Engineer: A tryptophan on one of the target's strands marks this site, on a peptidase A2 domain-containing protein from Solanum.

The target sequence is: MINQVVRGHRISFGDEELPFEGRMHNKALHVTLMCRDKIINRVLIDDGSDLNICPLSTLRQLKFDLGKLQQNQVNVRAFDGVQRDTLGAVNLDVQIGPAEFKVEFQVLDINTSYNLLLGRPFIHMAGAVPSTLHQLMKFVWKDQELVIYVEGSHSNGYAPIIDNISRGCDFYTVELVNATGDDLASPPMHTYAR

The starting minibinder, 89 residues long, is: LEELKEAAIRAIARVYERNKLKLTPERARRVEEALRKIDRIIERAKREGKSKDDVISEIIRVLYKGVFKNPFLGWELVMAYAAELEKLQ

The two are predicted to dock like this:
């Protein structure tokens, strides 16, 4: 039944949610998450990918024991047509705002601009609706809509944040729609420092 | 290493200020317990020669779930901590 796409919520995007550039941009959608007690920025949300990808460099920075990789025979084809074998798979617990997900990543020894890639396996599992136009991602968590703001103007923290292309600290805000009460305070209004 | 604790204190204060939170007795106990855990982390790190990165990760674990019941505030606190750490550069 189509009315169950977002578990009883209608997710919509309005013009008021566009970035300050309006529609005049071609930015990819990056989010910040936490994994293994480290903050990871430049996590690419890519609904064109049928895999979640963790570059080997990111896994090394997480101090993951590479001997624990799950060996597999997965071949990955990049958009340039080059086929590559993975080094294996890893399941990582990631936190995006208050939400926690167990995500399987294919591990590749590649140099990329992103620290992690979250493809359709993650997007569909989370019931997420990303918008590159609005530079944000929405999903339902515990019967409430979460809005993950991706403001590319956030500075990057330098510890313990993993950043392949550091220009400063990215500081993301998370909004809980329809939250009330002392223990469920509204997400802060954050002014990105540049 | 003591600067890492000071950054955590400033991050906690920032979250309280931004959200206009009052320091109830329950909240004060949670903050005090979190700071005691951070003290133990720092003392252990001095004895064992742990890296600054490892200490920060242990502190983040404390901040994320140890100060607030509200997971949005826990997330905000960790982001505020990262911002305070940047100022130490």
């Amino acid at each position: 039944m189509i009315n169950q796409v977002v578990r009883g919520h209608r997710i919509s995007f309005g013009d008021e949610e566009l970035p300050f550039e309006g529609r005049m941009h071609n930015k990819a959608l990056h989010v910040t998450l936490m994994c293994r007690d480290k903050i990871i920025n430049r996590v690419l949300i890519d609904d064109g990918s049928d895999l979640n990808i963790c570059p080997l460099s990111t896994l090394r920075q997480l101090k993951f024991d590479l001997g624990k990789l799950q060996q597999n025979q997965v071949n990955v084809r990049a958009f340039d047509g080059v086929q590559r074998d993975t080094l294996g798979a890893v399941n990582l617990d990631v936190q995006i705002g208050p939400a926690e997900f167990k995500v399987e990543f294919q591990v590749l020894d590649i140099n990329t601009s992103y620290n992690l890639l979250l493809g359709r396996p993650f997007i569909h599992m989370a019931g997420a609706v990303p918008s590159t136009l609005h530079q944000l991602m929405k999903f339902v968590w515990k019967d409430q809509e979460l809005v993950i703001y991706v403001e590319g103007s956030h500075s990057n923290g330098y510890a313990p944040i993993i950043d392949n292309i550091s220009r400063g600290c990215d500081f993301y805000t998370v909004e809980l729609v329809n939250a009330t009460g002392d223990d469920l305070a509204s997400p802060p209004m954050h002014t990105y420092a540049r | 290493l003591e600067e890492l604790k000071e950054a955590a204190i400033r991050a906690i204060a920032r979250v309280y200020e931004r959200n206009k939170l009052k320091l109830t007795p329950e909240r004060a106990r949670r903050v005090e317990e979190a700071l005691r855990k951070i003290d133990r982390i720092i003392e252990r790190a001095k004895r064992e020669g742990k890296s600054k990165d490892d200490v920060i990760s242990e502190i983040i674990r404390v901040l994320y779930k140890g100060v607030f019941k509200n997971p949005f505030l826990g997330w905000e606190l960790v982001m505020a901590y990262a911002a305070e750490l940047e100022k130490l550069q």

Analyst: All structures and binding effects here come from a model's assessment of the interface, not from measurement.

Engineer: What happens when the binder takes Trp75Tyr, Leu88Phe and Gln89Arg?

Analyst: The set is predicted to be very harmful. Binder Trp75, on helix 4, starts against target Leu33, Met34, Gln95 and Gly97, while the other two positions hardly engage. The variant has no reliable placement. Losing the large indole ring is a plausible cause, though not isolated here.

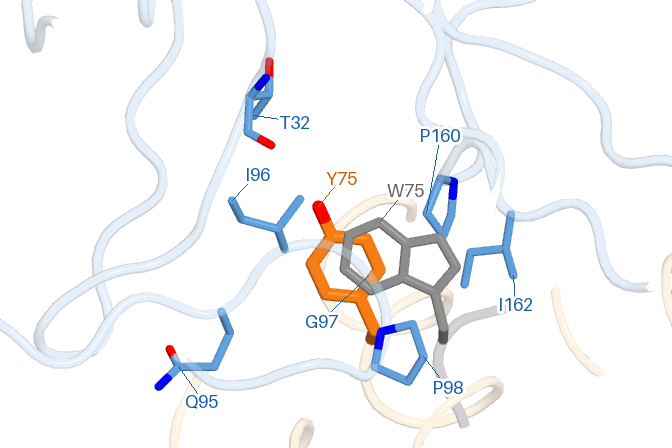
Trp75Tyr is shown with the old side chain gray, the new one orange, and target residues including Gln95 and Gly97 blue. The close-ups each come from a single predicted structure, whose polar contacts are dashed; the discussion ignores those that don't recur across predictions.

Engineer: And Trp75Tyr with Glu86Gln and Lys87Tyr?

Analyst: Again the prediction is very harmful, with no dependable pose. Binder Glu86 only grazes target Asn156 beforehand, and Lys87 has no stable partner, so suspicion falls on the shared tryptophan edit.

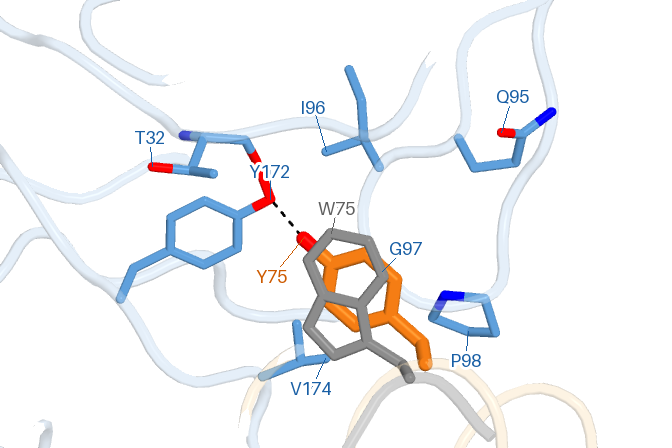
Trp75Tyr appears with target Gln95, Gly97 and Tyr172.

Engineer: How does Ala83Lys fare?

Analyst: It is predicted to be harmless but no gain, so the start remains the incumbent, our running best. The binder shifts, yet neither side chain at this helix 4 position holds on to the target.

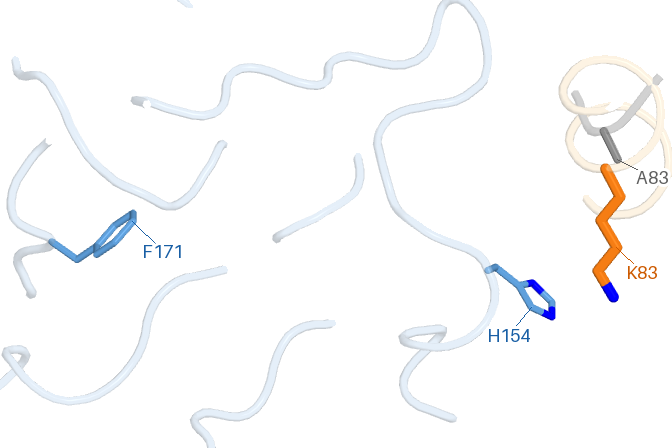
Ala83Lys is drawn with target His154 and Phe171.

Engineer: What about Trp75His alone?

Analyst: That is predicted to be very harmful, and the binder can't be placed with confidence. Histidine is smaller and more polar, so it probably cannot cover the patch around target Leu33 and Met34 as tryptophan does.

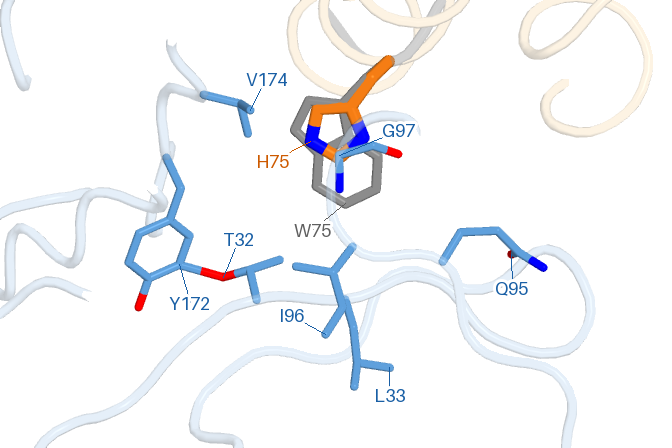
Trp75His is laid onto the earlier pose, with target Leu33, Gln95 and Gly97.

Engineer: Suppose we pair Arg27Val with Arg61Ile?

Analyst: The pair comes out very harmful in prediction, leaving the pose uncertain. Binder Arg61, on helix 3, lies against target Asp37 and forms a salt bridge that isoleucine cannot. Arg27, on helix 2, has no lasting contact, making it the weaker suspect.

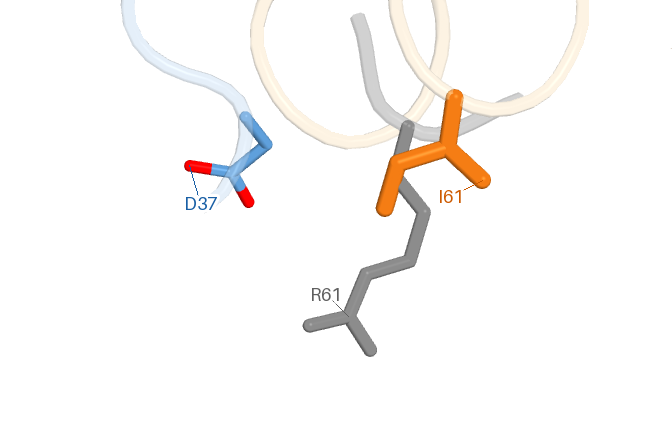
Arg61Ile is shown with target Asp37.

Engineer: What does Val78Pro do?

Analyst: It is predicted to be helpful, and this design becomes the incumbent. Valine rests on target Ile39, whereas proline meets Met34. As the binder shifts, its Tyr64 gains a hydrogen bond to target Glu100, its Trp75 reaches Ile96, and its Ala80 meets Tyr158. Proline often bends helices, so it may reseat helix 4 favorably.

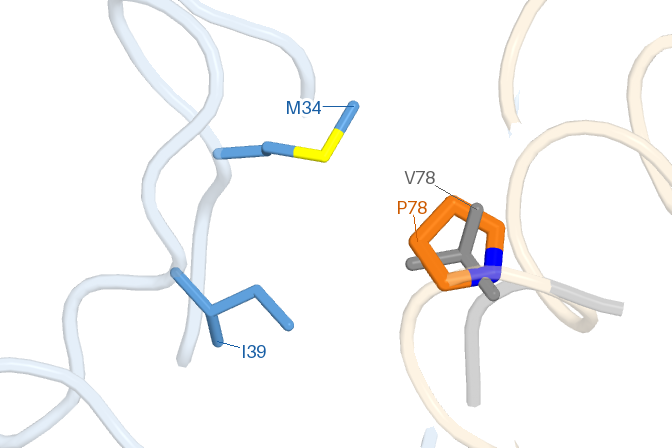
Val78Pro appears with target Met34 and Ile39.

Engineer: On that design, what about Tyr64Lys, Asn70Arg and Met79Trp?

Analyst: Together they are predicted to be very harmful, and no trustworthy pose emerges. In the incumbent, binder Tyr64 also lies against target Met34 and Gln95, loop residue Asn70 shares a backbone hydrogen bond with target Asp182, and Met79 contacts target Ile39 and Tyr158. Added charge or bulk could be responsible.

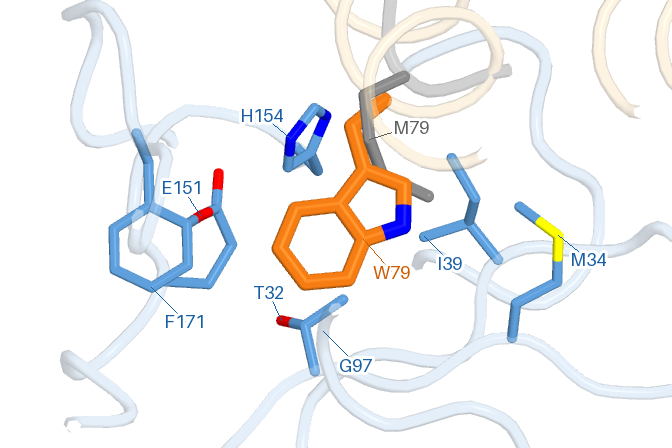
Met79Trp is drawn with target Thr32, Met34 and Ile39.

Engineer: And Leu21Ile, Gly74Arg and Glu86Arg?

Analyst: The prediction is helpful, and all three carry forward. Binder loop position 21 goes from brushing target Ala179 to packing against Leu184, while neither helix 4 arginine finds a steady partner. With the shift, binder Met79 gains target Tyr172, but its Tyr64 leaves Gln95 and its Ala80 leaves Tyr158. These mixed changes don't clearly explain the gain.

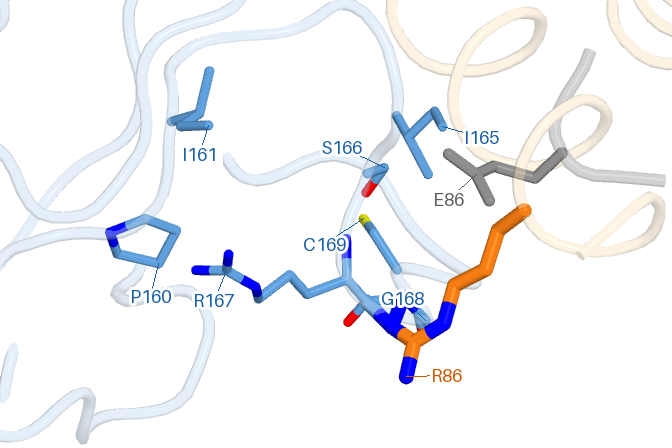
Glu86Arg is shown with target Pro160, Ile161 and Arg167.

Engineer: What comes of Arg27Ala, Asp53Ser and Glu76Gln?

Analyst: They are predicted to be very harmful. Beforehand, binder Arg27 merely skims target Asp183, as Asp53 does Lys38 and Asn164, and Glu76 does Tyr172 and Pro188. Afterward the binder moves, and of these only Gln76 brushes the target, at Phe171. Such faint contacts don't account for so large a loss.

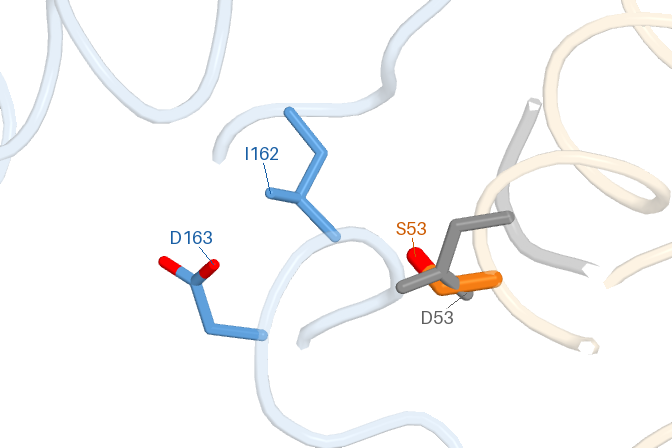
Asp53Ser appears with target Ile162 and Asp163.

Engineer: How about Ser57Ile with Glu76Tyr?

Analyst: Very harmful, by prediction, with no reliable placement. Binder Ser57, on helix 3, hydrogen bonds to target Lys38 and Asn164. Isoleucine removes the hydroxyl and adds bulk, which may explain it, though replacing the peripheral Glu76 could contribute.

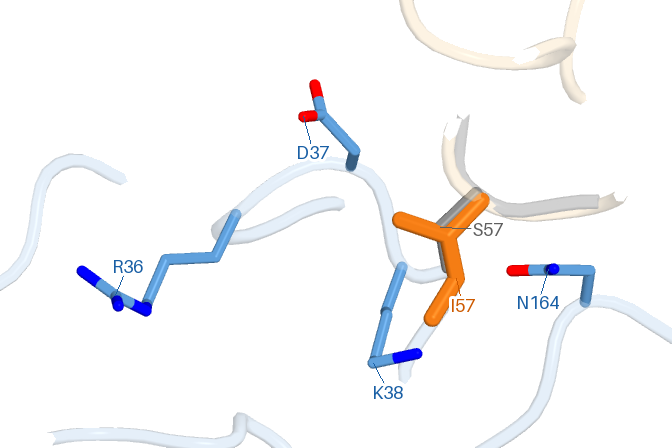
Ser57Ile is laid onto the earlier pose, with target Asp37, Lys38 and Asn164.

Engineer: What about Ile12Leu and Tyr64Asn?

Analyst: This pair is predicted to be helpful and joins the incumbent. On helix 3, position 64 trades packing against target Met34 for a hydrogen bond to Gln95, and the pose adjusts. A compact amide may suit that polar neighbor. Position 12, on helix 1, has no steady target contact either way, but an indirect effect remains possible.

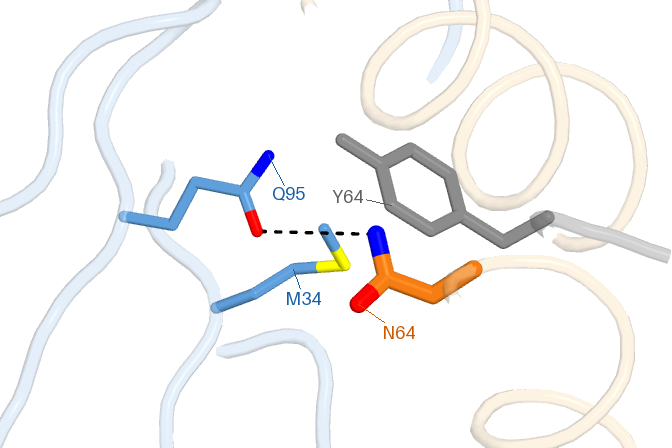
Tyr64Asn is drawn with target Met34 and Gln95.

Engineer: And Met79Asn?

Analyst: This single edit is predicted to be very harmful. Methionine nestles against target Met34, Ile39 and Tyr158, while asparagine only grazes Met34, Ile39 and Tyr172. It seems too short and polar for this greasy patch. Binder Trp75 picks up target Thr32 and Val174 in the altered pose, without making up the loss.

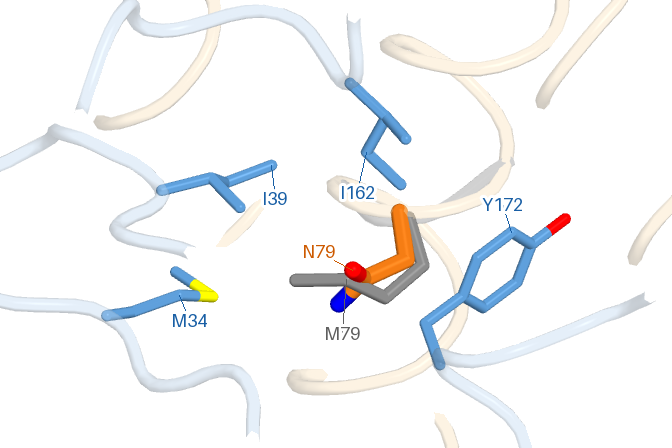
Met79Asn appears with target Met34, Ile39 and Tyr172, the old binder overlaid on the new pose.

Engineer: What does Pro78Ile bring?

Analyst: A harmful change is predicted. Isoleucine sits on target Ile39, as valine does in the start. The binder moves, its positions 75, 78 and 79 all lose target Met34, and its Trp75 also loses Ile96. That suggests proline matters for how it seats its neighbors.

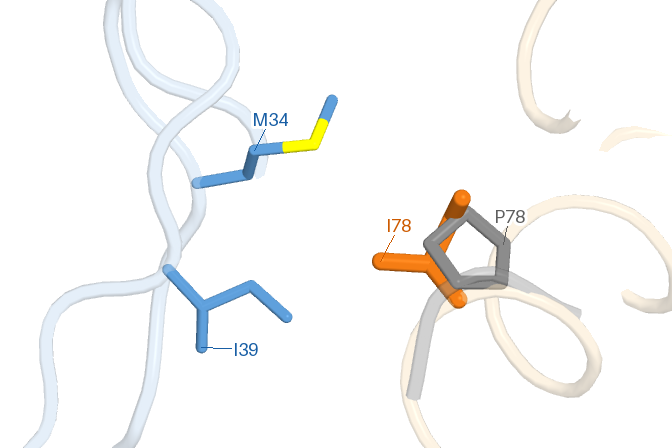
Pro78Ile is shown with target Met34 and Ile39, the old binder overlaid on the new pose.

Engineer: How do Pro71Ala and Glu76Ala fare?

Analyst: They are predicted to be harmful. Alanine at 71, on helix 4, keeps proline's contacts with target Pro98 and Trp141, and position 76 loses only a light touch on target Tyr158. Binder Arg74 even gains a salt bridge to target Glu100 as the pose shifts. The contacts leave this loss unexplained.

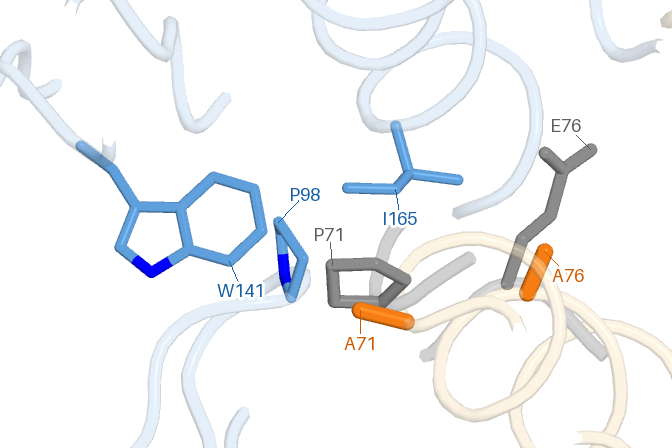
Pro71Ala and Glu76Ala appear with target Pro98 and Trp141, the old binder overlaid on the new pose.

Engineer: And Ser57Asp with Glu76His?

Analyst: The prediction is very harmful. Asp57 replaces the hydrogen bond to target Lys38 with packing and a salt bridge, and His76 brushes target Val174 instead of Tyr158. The repositioned binder also bridges its Arg14 to target Asp170, but its Ile60 loses target Ile39. New charge pairs may not repay lost packing.

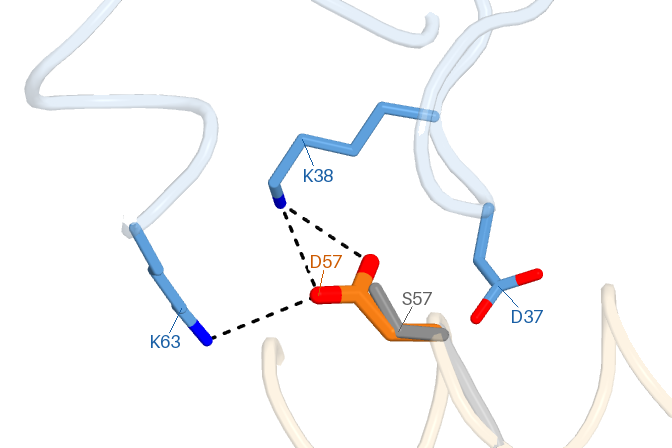
Ser57Asp is drawn with target Asp37, Lys38 and Lys63, the old binder overlaid on the new pose.

Engineer: What about Arg61Glu, Phe72Asn and Ala83Leu?

Analyst: That combination is predicted to be very harmful. In a shifted pose, Glu61 still touches target Asp37, now putting like charges together. Binder Phe72, on helix 4, spans target Pro98, Trp141, Leu146, Val174 and Leu176, whereas asparagine keeps only Pro98. Position 83 loses a faint touch on target Tyr158. Repulsion and lost hydrophobic cover are both plausible causes.

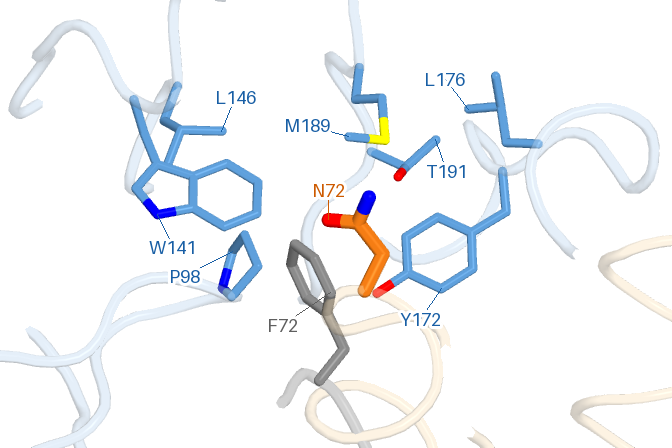
Phe72Asn is shown with target Pro98, Trp141, Leu146 and Leu176.

Engineer: Which design is best overall?

Analyst: The incumbent carrying Ile12Leu, Leu21Ile, Tyr64Asn, Gly74Arg, Val78Pro and Glu86Arg. It is predicted to be far better than the start, with a confidently modelled interface.

Its sequence is: LEELKEAAIRALARVYERNKIKLTPERARRVEEALRKIDRIIERAKREGKSKDDVISEIIRVLNKGVFKNPFLRWELPMAYAAELRKLQ

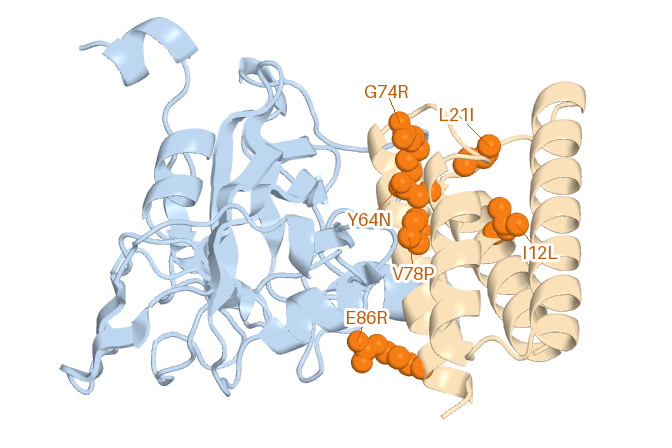
The final complex shows the target in pale blue, the binder in pale orange, and side chains changed from the start as orange spheres.

Engineer: So what does this target want from a binder?

Analyst: The predictions favor a hydrophobic face on helix 4: tryptophan at 75 against target Leu33, Met34 and Gln95 through Gly97, proline at 78 on Met34, and a long nonpolar methionine at 79 across Met34, Ile39 and Tyr158. Single edits support those choices. Combined edits also suggest keeping binder Pro71 and Phe72 beside target Pro98 and Trp141.

On helix 3, with less direct evidence, they favor mostly polar partners: binder Asp54 for target Lys63, Ser57 for Lys38, Arg61 for Asp37 and Asn64 for Gln95, with Ile60 covering Ile39. They argue against smaller rings at binder position 75, short polar residues at 72 or 79, and negative charge at 57 or 61. Replacing binder Glu76 also deserves caution, since every design that does so fares worse, though always alongside other edits.